Q: Which surface of the target, a thioredoxin from Cystobacterineae, does this antibody Fv cover?
Target: MAGDVIELGDAEFQREVLESNEPVLVDFTATWCPPCRVLAPVIDSLAAEYKGRMKMAKLNVDDHPRTPEQYGIRAMPTLLFFKGGKVVKQVVGAVPRAKLEEAVRQVL
Starting antibody: VH: QVQLVESGGGVVQPGRSLRLSCAASGFSISDGSMHWVRQAPGKGLEWVAVMWGSRGRTDYVDSVKGRFTISRDNSKNTLYLQMNRLRAEDTAVYYCARIPRYYYIFPGGGPGAPMAVWGQGTTVTVSS VL: DIQMTQSPSSLSASVGDRVTITCRASQGIRDRLGWYQQKPGKAPKRLIYAASFLESGVPSRFSGSGSGTEFTLTISSVQPEDFVTYYCLQYYSSRVTFGGGTKVEIK

Here is the predicted structure of the unmutated complex.
């Protein structure tokens, strides 16, 4: 189970991401998205490892279309890193764990 | 094999109803957005309706609102268009289409197009 | 609704000519524009997605460019099979809209 990854909708985004006291990684994803399935276990693992240092969340772009439009999401998966309510880093595509963890460390 | 197959077209009198079906194979119709698009004889393409998302959200072109209803049966992997109070201007070939809003980025960094699929169309003729 | 103004509505070309078709959106649509080809009696076939990405199996003579409100489909050297109709489609909105089409005719 992906118990450490928070499921977000458009309604929760302000509170859970923009007003968060810790950095937030948001995984913009969809149910039918083969590269998203490749990335999901990597995100699950990182969420457990970085608990308390970075909040990790996912948002389904089909069910919650307003936030993806606001942030110009056009490809999946797209990962946005938020710090202090601002986007500070973007990773596009199902990158290897090492690349994603490097991005995590750069944001911390 | 990925395909969409429309059926249910025919010749009907104004004011009557038809139900179009669109059977999908090779993917789930609940994935992404499913559309009806029509093309009147000698004319361009006109979007008619969409259904998307896990909750089955819908929208319609203004000229068919209140008369047409898009629906789906996930167990049969089939999309429907119920067309009531048909008019002569509804005469067209009706296509079922998957029109994806996003593309994918696979491991290795290359873009991959998500599948765009159109059926062969089914013809609806509304005449006296 | 987002209106798509496609021009020209028709054009004549000889085999080997460079052909340019344009679409203008009534509001910004970022790169969410597709180009479709339709042969008589057939369903539309996607050539280009995200304004500029070529669909797998589509010849490299087809290219797309643009973002925001202005978009262009270019055929660098028209071949006999290219004398058909082309449509742009915006999918920025769930209420998808098409350009009026461009019929490419042999001169």
């Amino acid at each position: 189970m992906a118990g450490d990854v928070i499921e977000l909708g458009d309604a929760e985004f302000q509170r859970e991401v923009l007003e968060s006291n810790e950095p937030v990684l948001v995984d913009f994803t969809a149910t039918w998205c083969p590269p998203c399935r490749v990335l999901a276990p990597v995100i699950d693992s990182l969420a457990a490892e970085y608990k308390g240092r970075m909040k990790m969340a996912k948002l389904n772009v089909d069910d919650h279309p307003r936030t993806p439009e606001q942030y110009g999401i056009r490809a999946m998966p797209t990962l946005l890193f938020f710090k202090g309510g601002k986007v500070v880093k973007q990773v596009v595509g199902a990158v290897p764990r090492a690349k994603l963890e490097e991005a995590v460390r750069q944001v911390l | 094999q990925v395909q969409l197959v429309e059926s249910g077209g025919g010749v009907v009198q104004p004011g009557r109803s038809l139900r179009l079906s669109c059977a999908a194979s090779g993917f789930s119709i609940s994935d992404g957005s499913m559309h009806w698009v029509r093309q009147a004889p000698g004319k361009g393409l006109e979007w008619v309706a969409v259904m998307w998302g896990s909750r089955g959200r819908t929208d319609y072109v203004d000229s068919v609102k209140g008369r047409f209803t898009i629906s789906r049966d996930n167990s049969k992997n089939t999309l429907y268009l119920q067309m009531n109070r048909l008019r002569a201007e509804d005469t067209a070939v009706y296509y079922c289409a998957r029109i994806p809003r996003y593309y994918y980025i696979f491991p290795g960094g290359g873009p991959g197009a998500p599948m765009a699929v159109w059926g062969q169309g089914t013809t609806v003729t509304v005449s006296s | 609704d987002i209106q798509m103004t496609q021009s020209p509505s028709s054009l004549s070309a000889s085999v080997g000519d460079r052909v340019t078709i344009t679409c203008r959106a009534s509001q910004g649509i970022r790169d969410r524009l597709g180009w479709y080809q339709q042969k008589p009696g057939k369903a539309p076939k996607r050539l280009i997605y995200a304004a500029s990405f070529l669909e797998s199996g589509v010849p490299s003579r087809f290219s797309g460019s643009g973002s925001g409100t202005e978009f262009t489909l270019t055929i660098s050297s028209v071949q006999p099979e290219d004398f058909v109709t082309y449509y742009c489609l915006q999918y920025y909105s769930s209420r998808v809209t098409f350009g009026g089409g461009t019929k490419v005719e042999i001169k």

A: It covers the hydrophobic patch from Trp32 to Pro35, the stretch from Val61 to Met76, and the area around Val92. Numbering runs sequentially along each chain, and antibody residues are marked heavy or light. All structures and binding outcomes here are computed, not measured.

Q: What about heavy tyrosine 103 to leucine and heavy phenylalanine 106 to tyrosine? The first lies against target Arg74 and Ala75, the second against Pro35.

A: Predicted binding is unchanged, so the parent stays. Heavy Leu103 keeps the backbone hydrogen bonds to Arg74 and Met76, which may matter more than the ring. Heavy Tyr106 adds contact with Pro34.

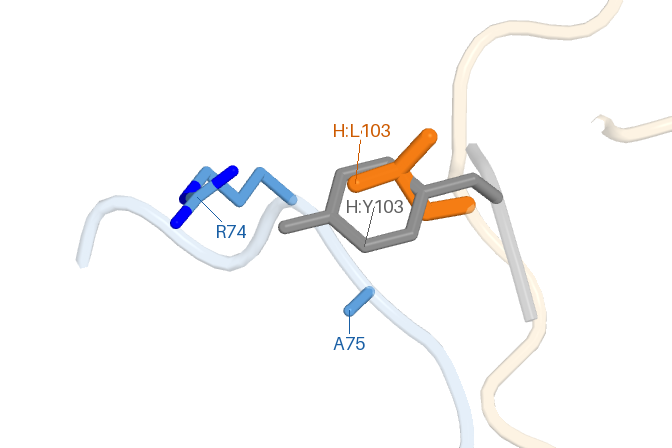
Heavy tyrosine 103 to leucine near Arg74 and Ala75, with old side chains gray, new ones orange and the target blue. Each close-up shows one of several predicted models, with close polar atoms joined by dashes; the text follows the consensus of the predictions, so the two can differ.

Q: Heavy isoleucine 105 to glutamate, with light arginine 30 to lysine? The isoleucine touches Val92 and Gly93 and makes backbone bonds to Met76 and Ala94; the arginine bonds to Glu69's backbone.

A: This variant scores below the parent. The Gly93, Ala94 and Glu69 contacts disappear. Glutamate may suit this nonpolar patch poorly, though either substitution could be responsible.

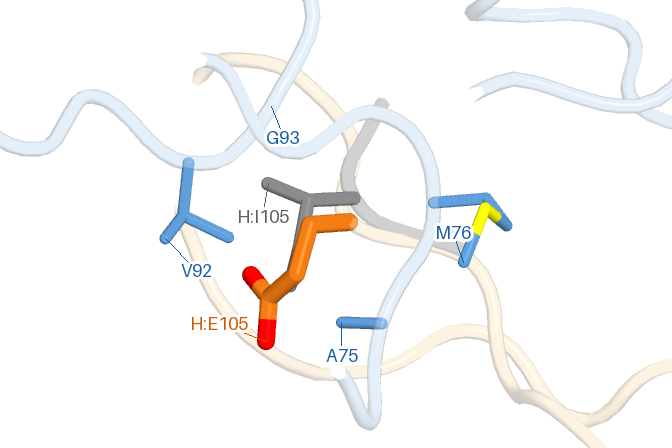
Heavy isoleucine 105 to glutamate near target Met76, Val92 and Gly93.

Q: Heavy arginine 101 to aspartate, with light arginine 32 to leucine? The former grazes Pro65, Glu69 and Arg74; the latter salt-bridges Glu69 and bonds to Ile73's backbone.

A: Predicted binding is sharply reduced, and no reliable bound arrangement emerges. Removing two positive charges and adding a negative one near Glu69 plausibly causes repulsion.

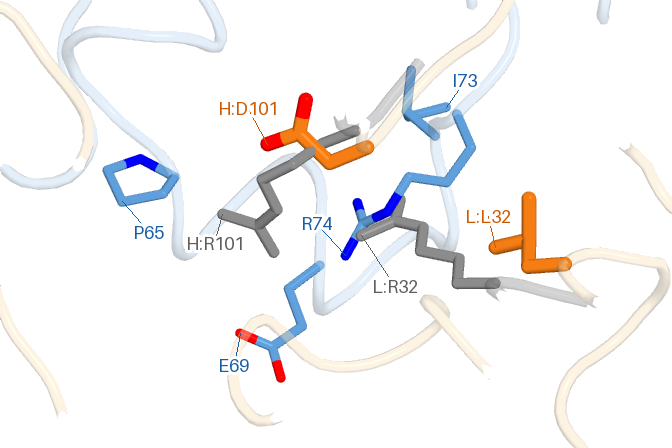
Heavy arginine 101 to aspartate and light arginine 32 to leucine near target Glu69 and Arg74.

Q: Light arginine 32 to serine, removing those same bonds, with light tyrosine 92 to lysine, where the ring rests on Glu69?

A: The pair is predicted to be beneficial and becomes the parent. Light Ser32 makes no lasting contact, but light Lys92 takes up a salt bridge to Glu69, suggesting that this charge can come from different positions.

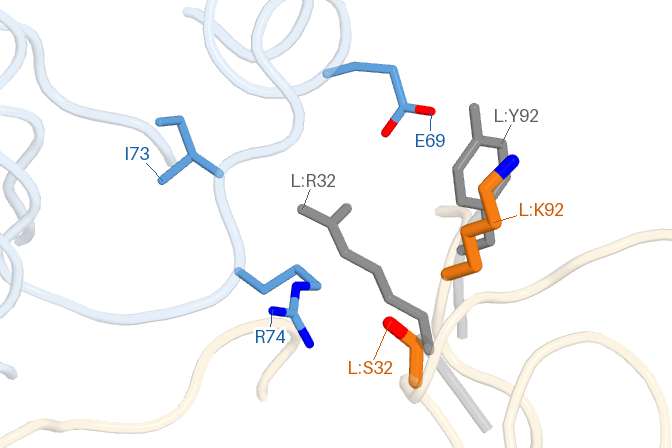
Light arginine 32 to serine and tyrosine 92 to lysine near target Glu69.

Q: Heavy serine 28 to glycine, tyrosine 102 to phenylalanine and tyrosine 104 to arginine? The serine is uninvolved, heavy Tyr102 touches Val61, Ile73, Arg74 and Met76, and heavy Tyr104 covers Trp32 through Pro35 plus Met76.

A: They come out far behind in the prediction. Heavy Phe102 touches only Val61 and Pro68, while heavy Arg104 makes backbone bonds to Arg74 and Met76. The loop apparently shifts, sacrificing hydrophobic packing.

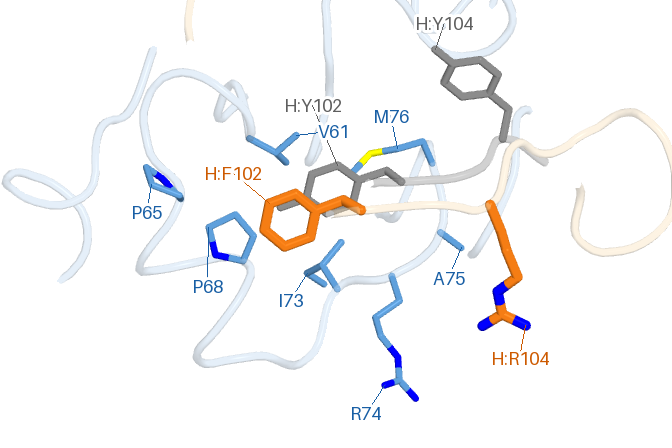
Heavy tyrosine 102 to phenylalanine and tyrosine 104 to arginine near target Val61, Arg74 and Met76.

Q: Heavy arginine 55 to glutamate, with heavy tyrosine 102 to arginine? The arginine bonds to Asp63's backbone, and the tyrosine sits between Val61 and Met76.

A: These are predicted to be strongly deleterious, leaving the binding geometry uncertain. Acid beside Asp63 and charge in a largely nonpolar pocket are both plausible causes.

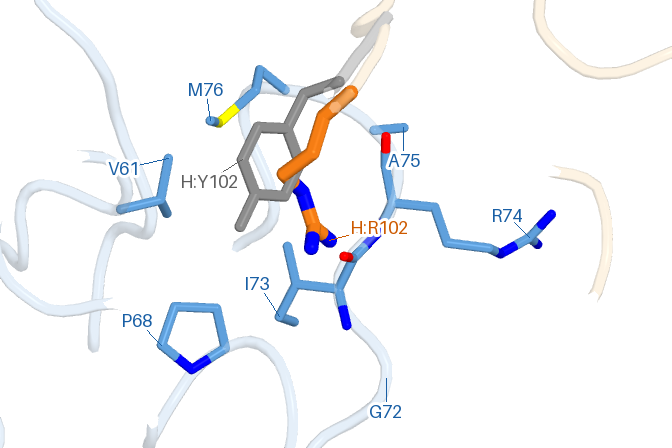
Heavy tyrosine 102 to arginine, overlaid on the parent's pose, near target Val61, Ile73 and Met76.

Q: Heavy arginine 57 to lysine, with light arginine 30 to tyrosine? The first bonds to Asp63's backbone; the second now salt-bridges Glu69 and touches Arg74.

A: Predicted binding is improved, and both are carried forward. Heavy Lys57 has no persistent contact, while light Tyr30 lies against Gly72 and Arg74. A neutral ring may be a better neighbor for Arg74 than another positive charge.

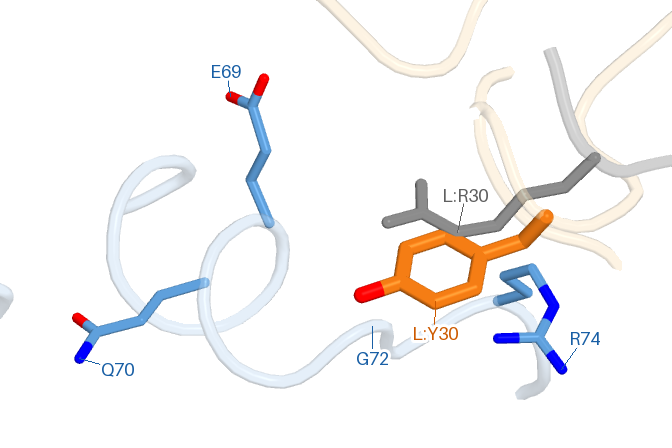
Light arginine 30 to tyrosine near target Gly72 and Arg74.

Q: Heavy arginine 101 to leucine, with heavy methionine 115 to lysine? The arginine now salt-bridges Glu69; the methionine makes no regular contact.

A: The pair is predicted to be neutral and is not kept. Neither new residue engages the target, so this salt bridge appears dispensable here.

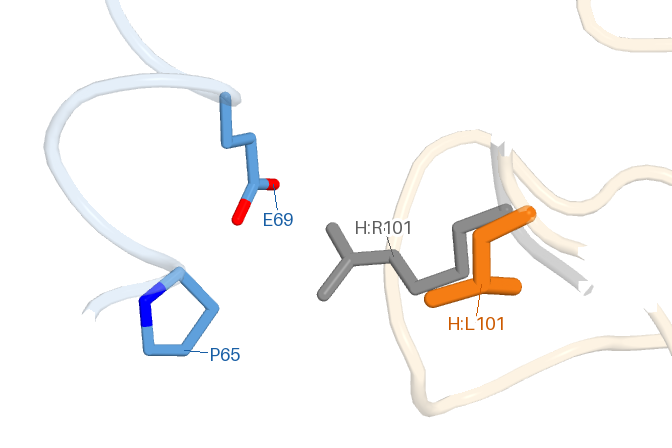
Heavy arginine 101 to leucine near target Pro65 and Glu69.

Q: Heavy arginine 55 to lysine, heavy tyrosine 102 to phenylalanine and light tyrosine 30 to lysine? Respectively, they brush Asp63, fill the Val61 pocket and touch Gly72 and Arg74.

A: The variant scores below the parent. Heavy Phe102 retains most of the packing, but light Lys30 puts positive charge beside Arg74, and heavy Arg101 loses its salt bridge. Repulsion may contribute, as may the missing hydroxyl at heavy 102.

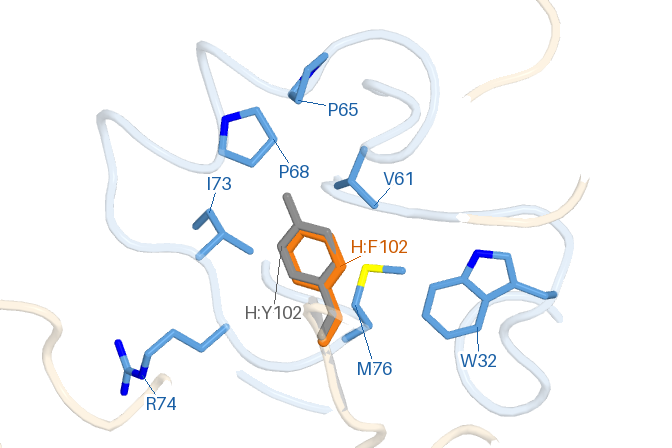
Heavy tyrosine 102 to phenylalanine near target Trp32, Val61 and Met76.

Q: Heavy phenylalanine 106 to leucine, light tyrosine 91 to threonine and light valine 96 to glycine? Only the phenylalanine consistently touches the target, at Pro35.

A: Together they are predicted to boost binding, giving a new parent. None of the replacements holds a contact, and packing against Val92 and Ala94 is lost, so the contacts do not explain the gain.

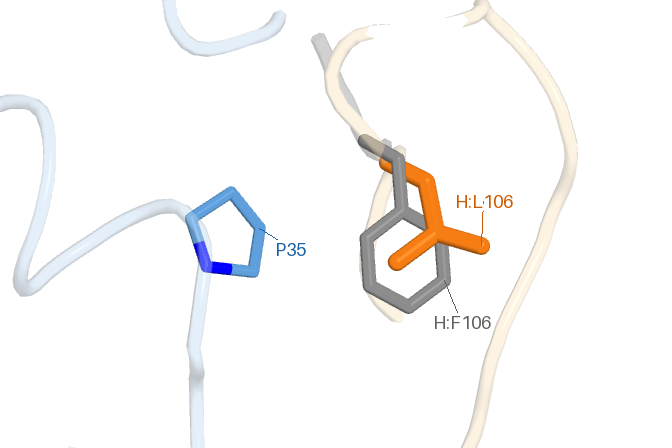
Heavy phenylalanine 106 to leucine near target Pro35.

Q: Heavy serine 33 to tyrosine, with light serine 94 to arginine? The first has no stable contact, and the second just reaches Glu69.

A: This comes out ahead in the prediction and becomes the parent. Heavy Tyr33 rests on Asp62, while light Arg94 lies against Pro65 and salt-bridges Glu69. The longer side chains probably span gaps that serine leaves open.

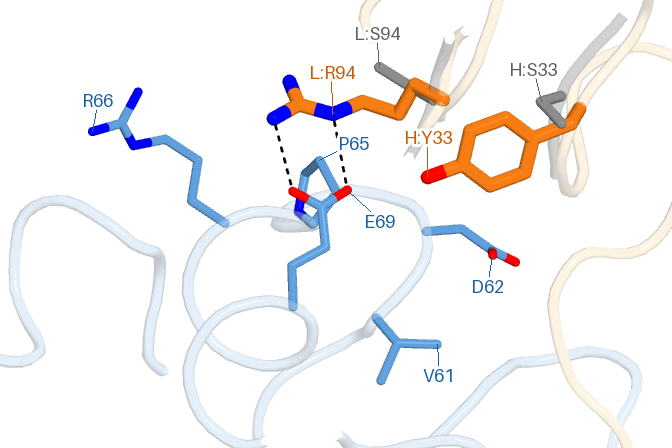
Heavy serine 33 to tyrosine and light serine 94 to arginine near target Asp62, Pro65 and Glu69.

Q: Heavy arginine 101 to asparagine, with light serine 32 to tyrosine? The arginine pairs with Glu69; the serine skims Arg74.

A: Predicted binding is greatly reduced. Heavy Asn101 loses Glu69. Light Tyr32 bonds to Ile73's backbone and touches Arg74, but light Tyr30 loses Gly72. Since leucine is tolerated at heavy 101, crowding by the new ring seems plausible.

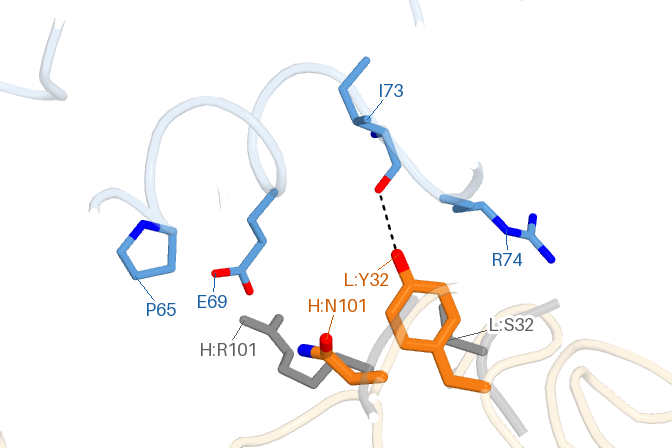
Heavy arginine 101 to asparagine and light serine 32 to tyrosine near target Glu69, Ile73 and Arg74.

Q: Heavy glycine 53 to arginine, with heavy tyrosine 102 to histidine? The glycine grazes Asp62 and Asp63; the tyrosine touches Trp32, Val61, Ile73, Arg74 and Met76.

A: These are predicted to diminish binding. Heavy Arg53 gains a salt bridge to Asp63, and heavy His102 bonds to Ile73's backbone. Perhaps histidine fills the pocket less well, or the neighboring loop needs glycine's flexibility.

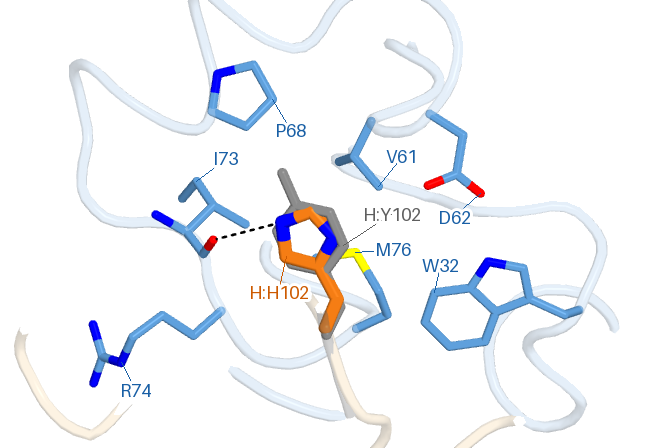
Heavy tyrosine 102 to histidine near target Val61, Ile73 and Met76.

Q: Heavy isoleucine 105 to tyrosine, with light serine 32 to tyrosine? The isoleucine touches Ala75 and Gly93 and bonds to Met76's backbone; the serine skims Arg74.

A: The variant scores far below the parent. Heavy Tyr105 extends to Pro77 and Val92, and light Tyr32 meets Arg74, but heavy Tyr102 loses Ile73 and heavy Tyr104 loses Met76. The added bulk may displace the central loop.

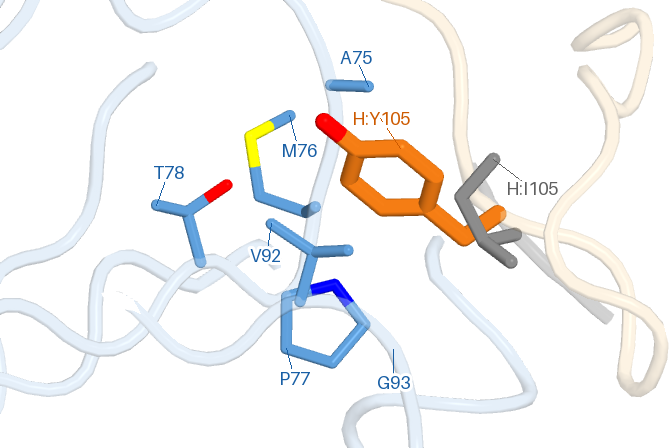
Heavy isoleucine 105 to tyrosine near target Met76, Pro77 and Val92.

Q: Which design is best overall?

A: The parent that introduces heavy Tyr33 and light Arg94, with a confidently modelled interface and predicted binding far above the start: VH: QVQLVESGGGVVQPGRSLRLSCAASGFSISDGYMHWVRQAPGKGLEWVAVMWGSRGKTDYVDSVKGRFTISRDNSKNTLYLQMNRLRAEDTAVYYCARIPRYYYILPGGGPGAPMAVWGQGTTVTVSS VL: DIQMTQSPSSLSASVGDRVTITCRASQGIYDSLGWYQQKPGKAPKRLIYAASFLESGVPSRFSGSGSGTEFTLTISSVQPEDFVTYYCLQTKSRRGTFGGGTKVEIK

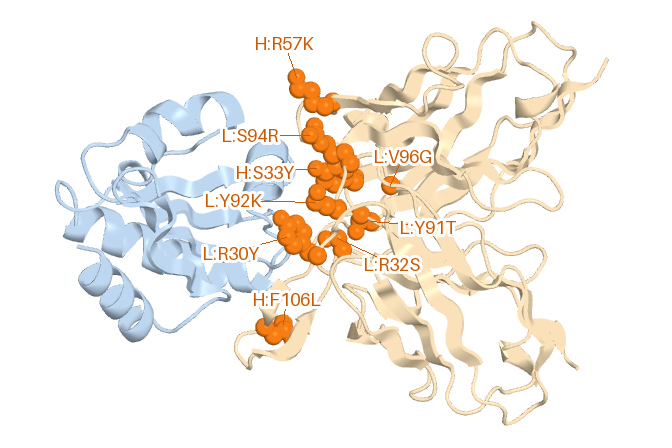
The final complex, with the target pale blue, the antibody pale orange and substituted side chains as orange spheres.

Q: What does this target want from a binder?

A: The predictions favor a central loop that pairs its backbone with target Arg74 and Met76, with tyrosines at heavy 102 and 104 and isoleucine at heavy 105 covering the hydrophobic surface. Around it, they favor positive charge near Glu69, as from light Arg94, and light Tyr30 and Asp31 beside Arg74. Heavy Tyr33, Trp52 and Ser54 meet Asp62, Pro65 and Asp63.

They disfavor variants with charge at heavy 102, 104 or 105, acid near Asp63 or Glu69, lysine at light 30, or tyrosine at light 32. Because the substitutions come in groups, each individual preference remains an inference.